# Designing a minibinder against a Pseudoalteromonas N-acetyltransferase

The target is an N-acetyltransferase from Pseudoalteromonas.

Target sequence: MSVLRPRAVFEEYEDGTFKLVMLEPSVALQDYEVVMRNQVRLRAFFKGIMNWPKADMTLAENTASLAHHQSEFEQREAFAFSVFKVPSGACIGSVYIDPSRSIEFDCELYFWLDEKELQLEQQLANTLCDWLLKEWGLSRVALVGRQIPLSDWLRDIKAQSLVYLS

Starting binder: MTKEEAKERYKRKFREWMKRIDEADDDDDDAEELLFAAKQLKREYDRFEDEFGEDDEELRFIANWLIAYMRQQRRR

Computed backbone of the complex, before any changes:
Amino acid sequence: MSVLRPRAVFEEYEDGTFKLVMLEPSVALQDYEVVMRNQVRLRAFFKGIMNWPKADMTLAENTASLAHHQSEFEQREAFAFSVFKVPSGACIGSVYIDPSRSIEFDCELYFWLDEKELQLEQQLANTLCDWLLKEWGLSRVALVGRQIPLSDWLRDIKAQSLVYLS
Amino acid sequence: MTKEEAKERYKRKFREWMKRIDEADDDDDDAEELLFAAKQLKREYDRFEDEFGEDDEELRFIANWLIAYMRQQRRR
Repeated sequence: MSVLRPRAVFEEYEDGTFKLVMLEPSVALQDYEVVMRNQVRLRAFFKGIMNWPKADMTLAENTASLAHHQSEFEQREAFAFSVFKVPSGACIGSVYIDPSRSIEFDCELYFWLDEKELQLEQQLANTLCDWLLKEWGLSRVALVGRQIPLSDWLRDIKAQSLVYLS
Repeated sequence: MTKEEAKERYKRKFREWMKRIDEADDDDDDAEELLFAAKQLKREYDRFEDEFGEDDEELRFIANWLIAYMRQQRRR
């Protein structure tokens, strides 16, 4: 319930708008460029979730981070993807499917898109939830900081965890 | 110590750690200490699995919680 337990794991997804590919070091330069041109907005969005990206993040640091995401994926600990826009192939963001810290959800879902693509965020959220349900068997998806305000989430997961583990 | 006693001691350590992160300021005054404690709790989980060899849902929930916390501190 609170453990990430997909029915199946997929390394790629594609539809008429998005292509998702397992996050790994071969895209490090493209990923670094889209991250750093969006860094102020990303730091604001992820504040309270993670301290990322730091203002002086280097390409080498980003490359190492991508290698770590790939290792987590291969060990089925967490599943991160690059997002590419179809048909251009432009790298426009990332998706993170994390273990849930709440017994009420199957996973925590985080994503971001390049500033020029923000109009696609609701479409991406719908696409991901449908894909996770139909193919991964993950029906209870927590969109933290989007559908669930972050302060409510943090309060609730702490309280629930203490009761569950009593 | 029995498996049951070891599990209850571990769960108690995790609950105490949870209270500490709940009480910490947003400015991360204790961030390094809390991260170190999370890493130690995760290592203890790994040793628990090696010693007792059991797929335990509550302990896995704790491990996933600790992994999520450490990932947040690592800066993706």

Every structure and binding outcome here is computed, not measured.

1. Suppose F61Q and R76Y are introduced into the binder. What happens to its binding? Prediction: it probably weakens sharply. F61, in helix 3, originally rests against the target's R101, I103, S161, Y164 and L165, while the terminal R76 lies against target W52, H69 and Y96. The mutant has no reliable placement, so its contacts are unknown. Polar glutamine may suit the largely hydrophobic site around F61 poorly, but either change could be responsible.

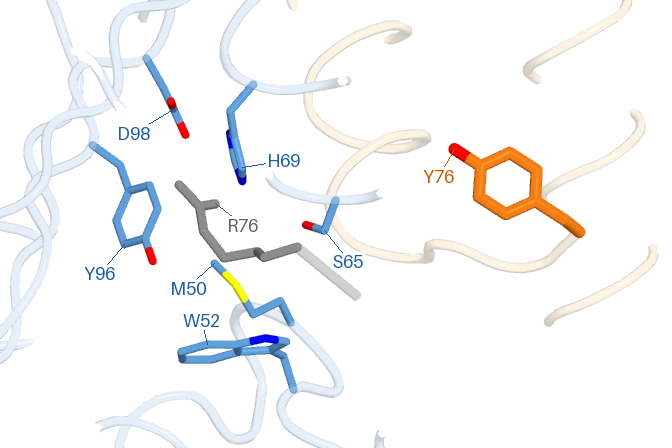
R76Y overlaid on the earlier pose near target W52, H69 and Y96, with the old side chain gray, the new one orange and target residues blue. Dashes in these pictures mark polar contacts in a single prediction; the discussion ignores those that don't recur across predictions.

2. If the starting design acquires F14L and F61Q, which way does binding move? Prediction: far downward, most likely. F14, in helix 1, normally joins F61 in covering the target's L165. Again the model cannot settle on a pose. F61Q is common to both mutants, which strengthens the suspicion that this position needs a nonpolar side chain.

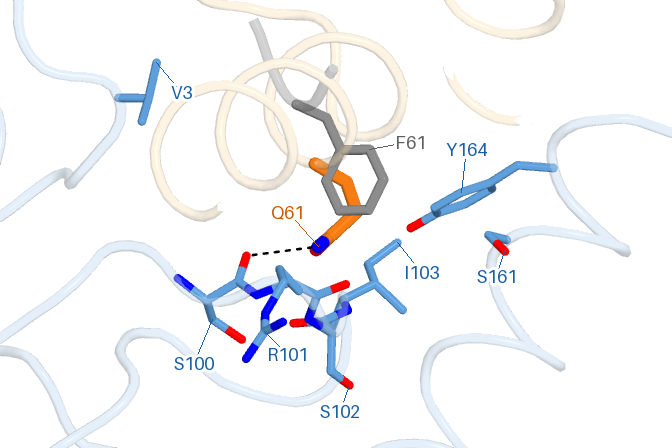
F61Q with target R101, I103, S161 and Y164.

3. How does binding shift if the binder takes on E58K and N64D? Prediction: it likely weakens greatly. In helix 3, E58 leans on the target's Y164 and L165, and N64 on its P99. The changes reverse one charge and add another where desolvation may be costly, but without a trustworthy pose the cause stays open.

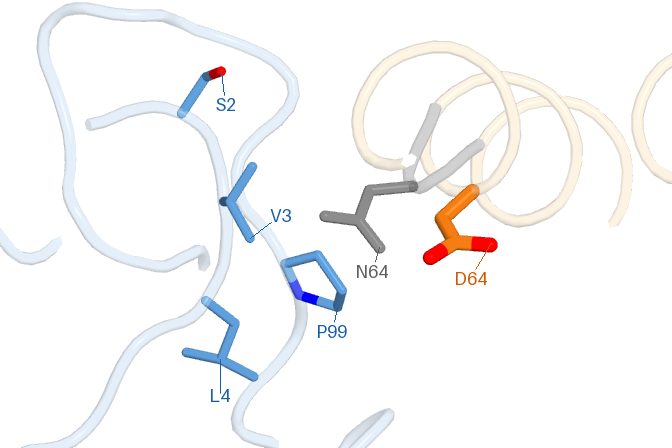
N64D overlaid on the earlier pose near target V3, L4 and P99.

4. Suppose the binder receives F61M and R74H. What follows? Prediction: probably little change. M61 still meets the target's R101, I103 and Y164, though no longer S161 or L165, so a flexible nonpolar chain seems an adequate substitute. H74, late in helix 3, stays against target H68 but lacks arginine's hydrogen bond to it and the salt bridge to E72. The starting design stays.

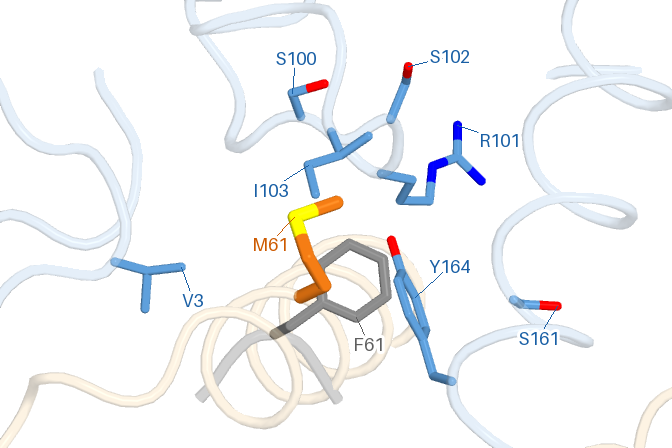
F61M with target R101, S102, I103 and Y164.

5. With D28L and E57Y, where does binding go? Prediction: downward, most likely. Position 28, in helix 2, has no lasting target contact with either residue. E57, early in helix 3, hydrogen-bonds to the backbone of target M1, whereas tyrosine only grazes Y164. That lost bond could matter, as could exposing a leucine to water.

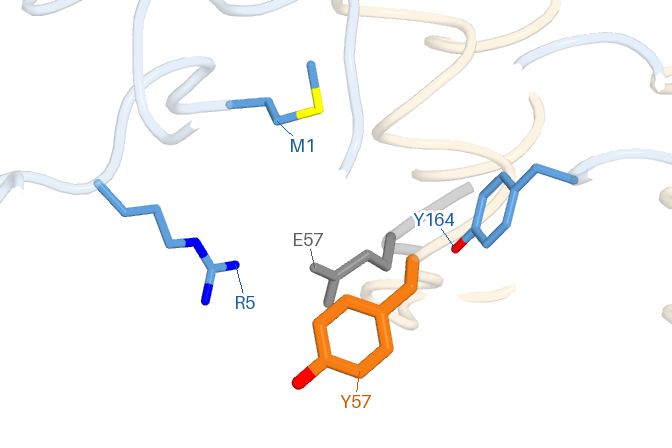
E57Y with target M1, R5 and Y164.

6. How does binding respond to E57P and A68T? Prediction: it probably strengthens greatly. In helix 3, T68 keeps alanine's contact with the target's R101, reaches D98 and hydrogen-bonds to the backbone of P99. A small hydroxyl-bearing side chain plausibly suits this polar loop. P57 only brushes target Y164 and also gives up the M1 bond, so that bond appears dispensable; proline may instead steady the start of the helix. The credit cannot be divided, and both changes enter the best design so far.

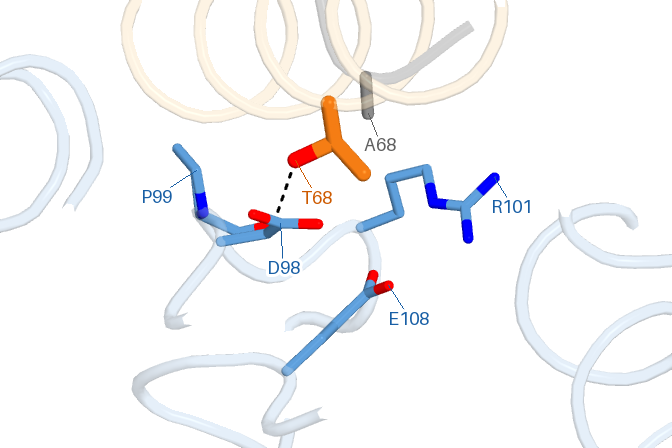
A68T with target D98, P99 and R101.

7. Suppose this new design gains F61L and R74I. What happens? Prediction: probably little change. L61 retains most of phenylalanine's partners, including the target's I103, Y164 and L165, suggesting that hydrophobic bulk matters more than an aromatic ring. I74 loses hold of target H68 and E72, so those contacts look optional. Neither change is kept.

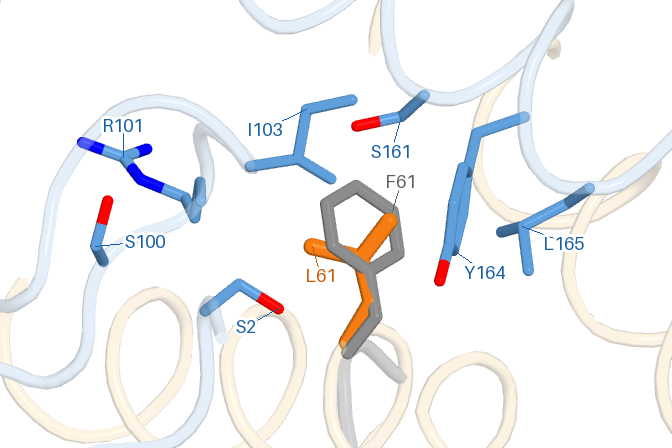
F61L with target R101, I103, Y164 and L165.

8. If the best design so far acquires Y45F and N64W, which way does binding move? Prediction: steeply downward, most likely. Y45, in helix 2, skims the target's V3, and phenylalanine loses that touch. N64 fits against target V3 and P99 and hydrogen-bonds to the S100 backbone. W64 instead spreads across A78, D98 and P99, bonding to the P99 backbone. The binder's salt bridges from K42 to target E77 and from D55 to target R5 disappear, so the large ring may be displacing the binder.

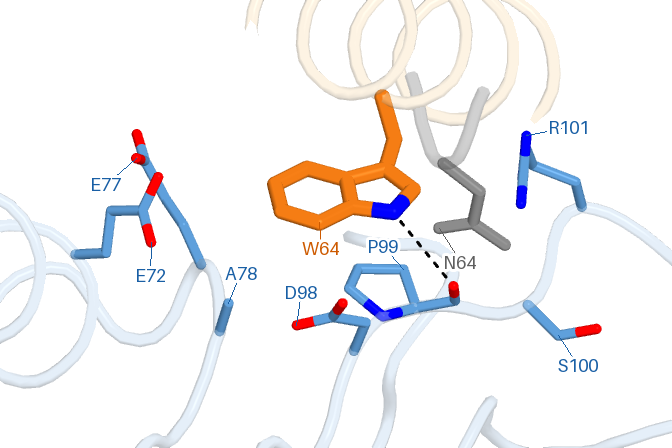
N64W with target A78, D98, P99 and S100.

9. How does binding shift with E58Q and A63G? Prediction: it probably does not. Q58 stays against the target's Y164 and L165 and adds a hydrogen bond to the Y164 backbone, which its amide can donate. G63, in helix 3, loses alanine's contact with target V3. The effects may be small or may cancel, and neither change is kept.

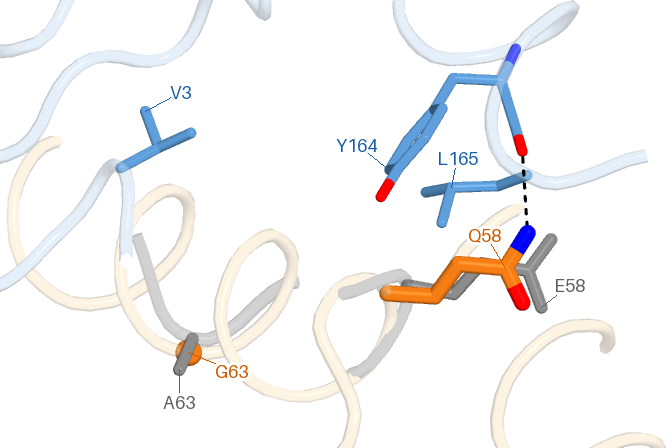
E58Q and A63G with target V3, Y164 and L165.

10. Suppose D46Y and R71A are introduced. What becomes of binding? Prediction: it likely improves. D46, in helix 2, has no stable target partner, but tyrosine reaches E77 with a hydrogen bond, replacing a charge that could repel that acid. A71, in helix 3, surrenders arginine's salt bridges to target E72 and D98, while the binder's Q72 gains a hydrogen bond to D98. Both changes join the best design so far.

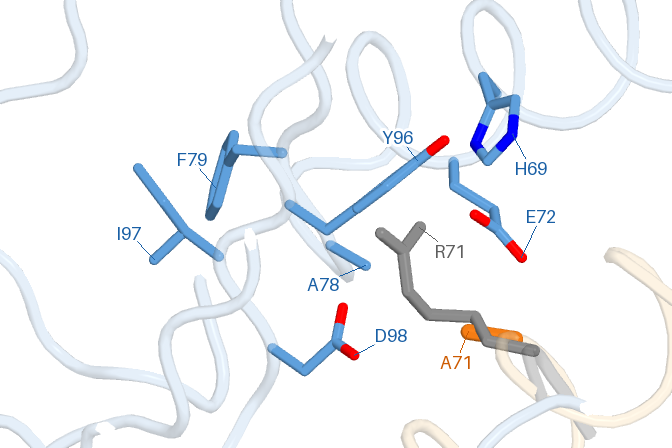
R71A with target E72, A78 and D98.

11. If that design acquires R15L and E58Q, where does binding go? Prediction: probably nowhere; it stays flat. In helix 1, L15 trades arginine's hydrogen bond to the backbone of target L165 for nonpolar contact with L162 and L165, perhaps an even exchange. Q58 again bonds to the target's Y164 backbone without evident benefit. Neither change is kept.

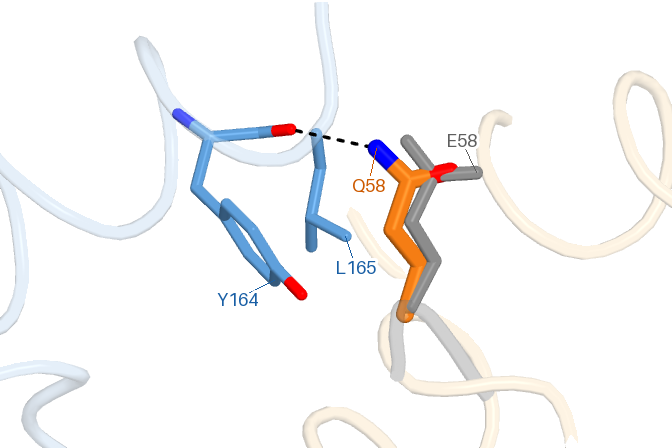
E58Q with target Y164 and L165.

12. How does binding respond to K11M and I67Y? Prediction: it likely weakens. K11, in helix 1, lies against the target's L165, which methionine scarcely reaches. I67, in helix 3, nestles among target V3, E77 and P99, and tyrosine loses P99. A compact branched side chain may fit better here, though either loss could explain the decline.

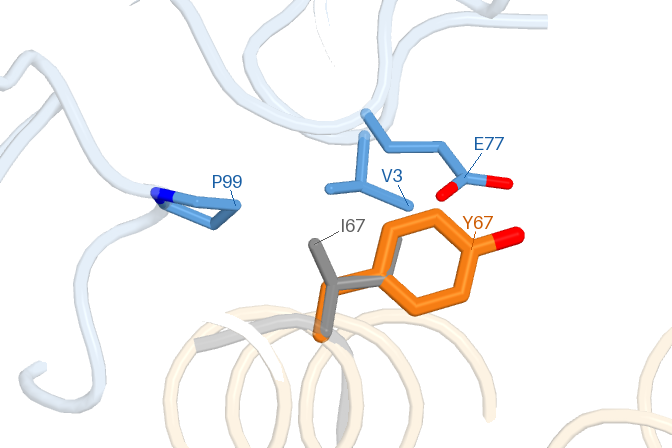
I67Y with target V3, E77 and P99.

13. Suppose the binder takes E58Q and A71R. What happens? Prediction: probably little change. Q58 makes its usual bond to the target's Y164 backbone. R71 restores the salt bridges to target E72 and D98, but the binder's Q72 loses its bond to D98. Since alanine and arginine fare similarly, Y46 seems the likelier source of the gain in mutant 10. Neither change is kept.

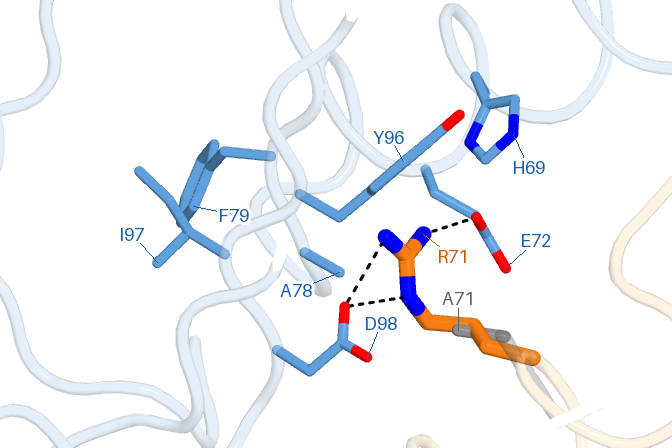
A71R with target E72, A78 and D98.

14. With I62W and A71N, which way does binding move? Prediction: downward, most likely. N71 hydrogen-bonds to the target's E72 and D98, which alanine hardly touches. W62, in helix 3, extends isoleucine's contact with target L165 to Y164, yet the binder's E58 and F61 both lose L165. The ring may crowd its neighbors, although N71 cannot be cleared of blame.

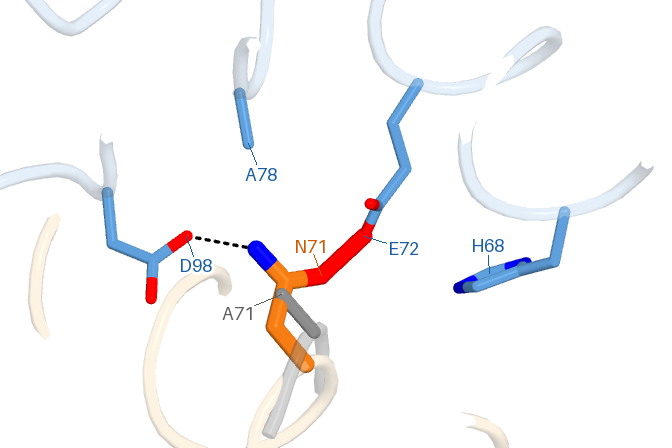
A71N with target E72 and D98.

15. How does binding shift with D22E and R75H? Prediction: it probably holds level. E22, in helix 1, preserves the salt bridge to the target's K158, so either acid seems to serve. H75, ending helix 3, still lies against target M50, H69 and Y96 but drops the salt bridge to D98, apparently at little cost. Neither change is kept.

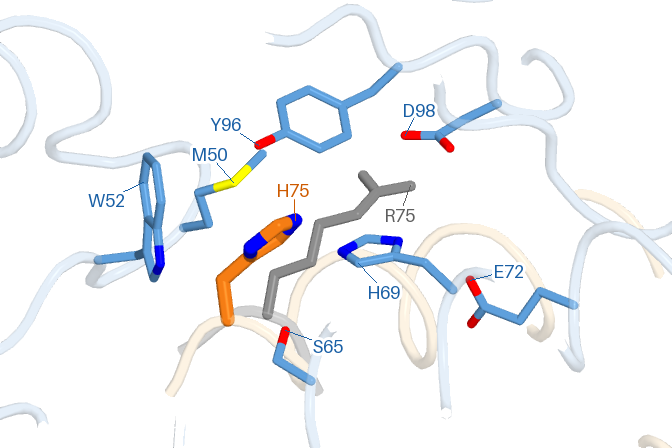
R75H with target M50, H69, Y96 and D98.

The best design overall is mutant 10, carrying D46Y, E57P, A68T and R71A, and it is predicted to bind far better than the start.

Final binder: MTKEEAKERYKRKFREWMKRIDEADDDDDDAEELLFAAKQLKREYYRFEDEFGEDDPELRFIANWLITYMAQQRRR

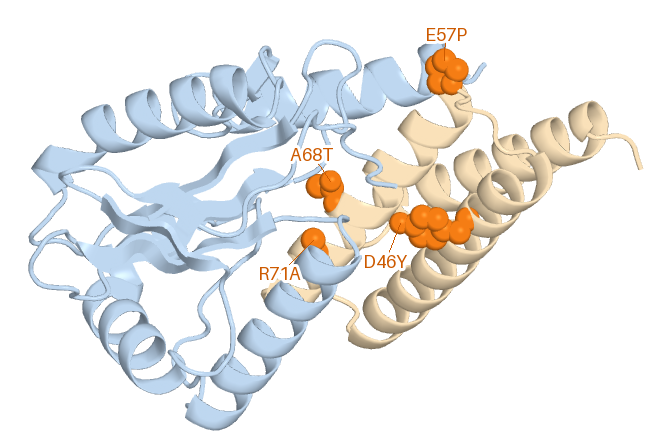
The final complex, with the target pale blue, the binder pale orange and the changed side chains as orange spheres.

What does this target want from a binder? The predictions favor an interface carried by helix 3. Position 61 takes a hydrophobic side chain (F, M or L) against target I103 and Y164, with binder W65 beside target R101 and I157, and binder F14 and I62 covering target L165. Modest polar residues, N64 and T68, bond to the backbone of target P99 and S100, with compact I67 alongside. Proline at 57, tyrosine at 46 reaching target E77, and an acid at 22 facing target K158 complete the favored design, while binder positions 71, 74 and 75 appear not to need their salt bridges.

The predictions disfavor glutamine at 61, large aromatics at 62, 64 and 67, and the pairs E58K with N64D and D28L with E57Y. Each warning rests on paired changes, so no single residue is proven to be the cause.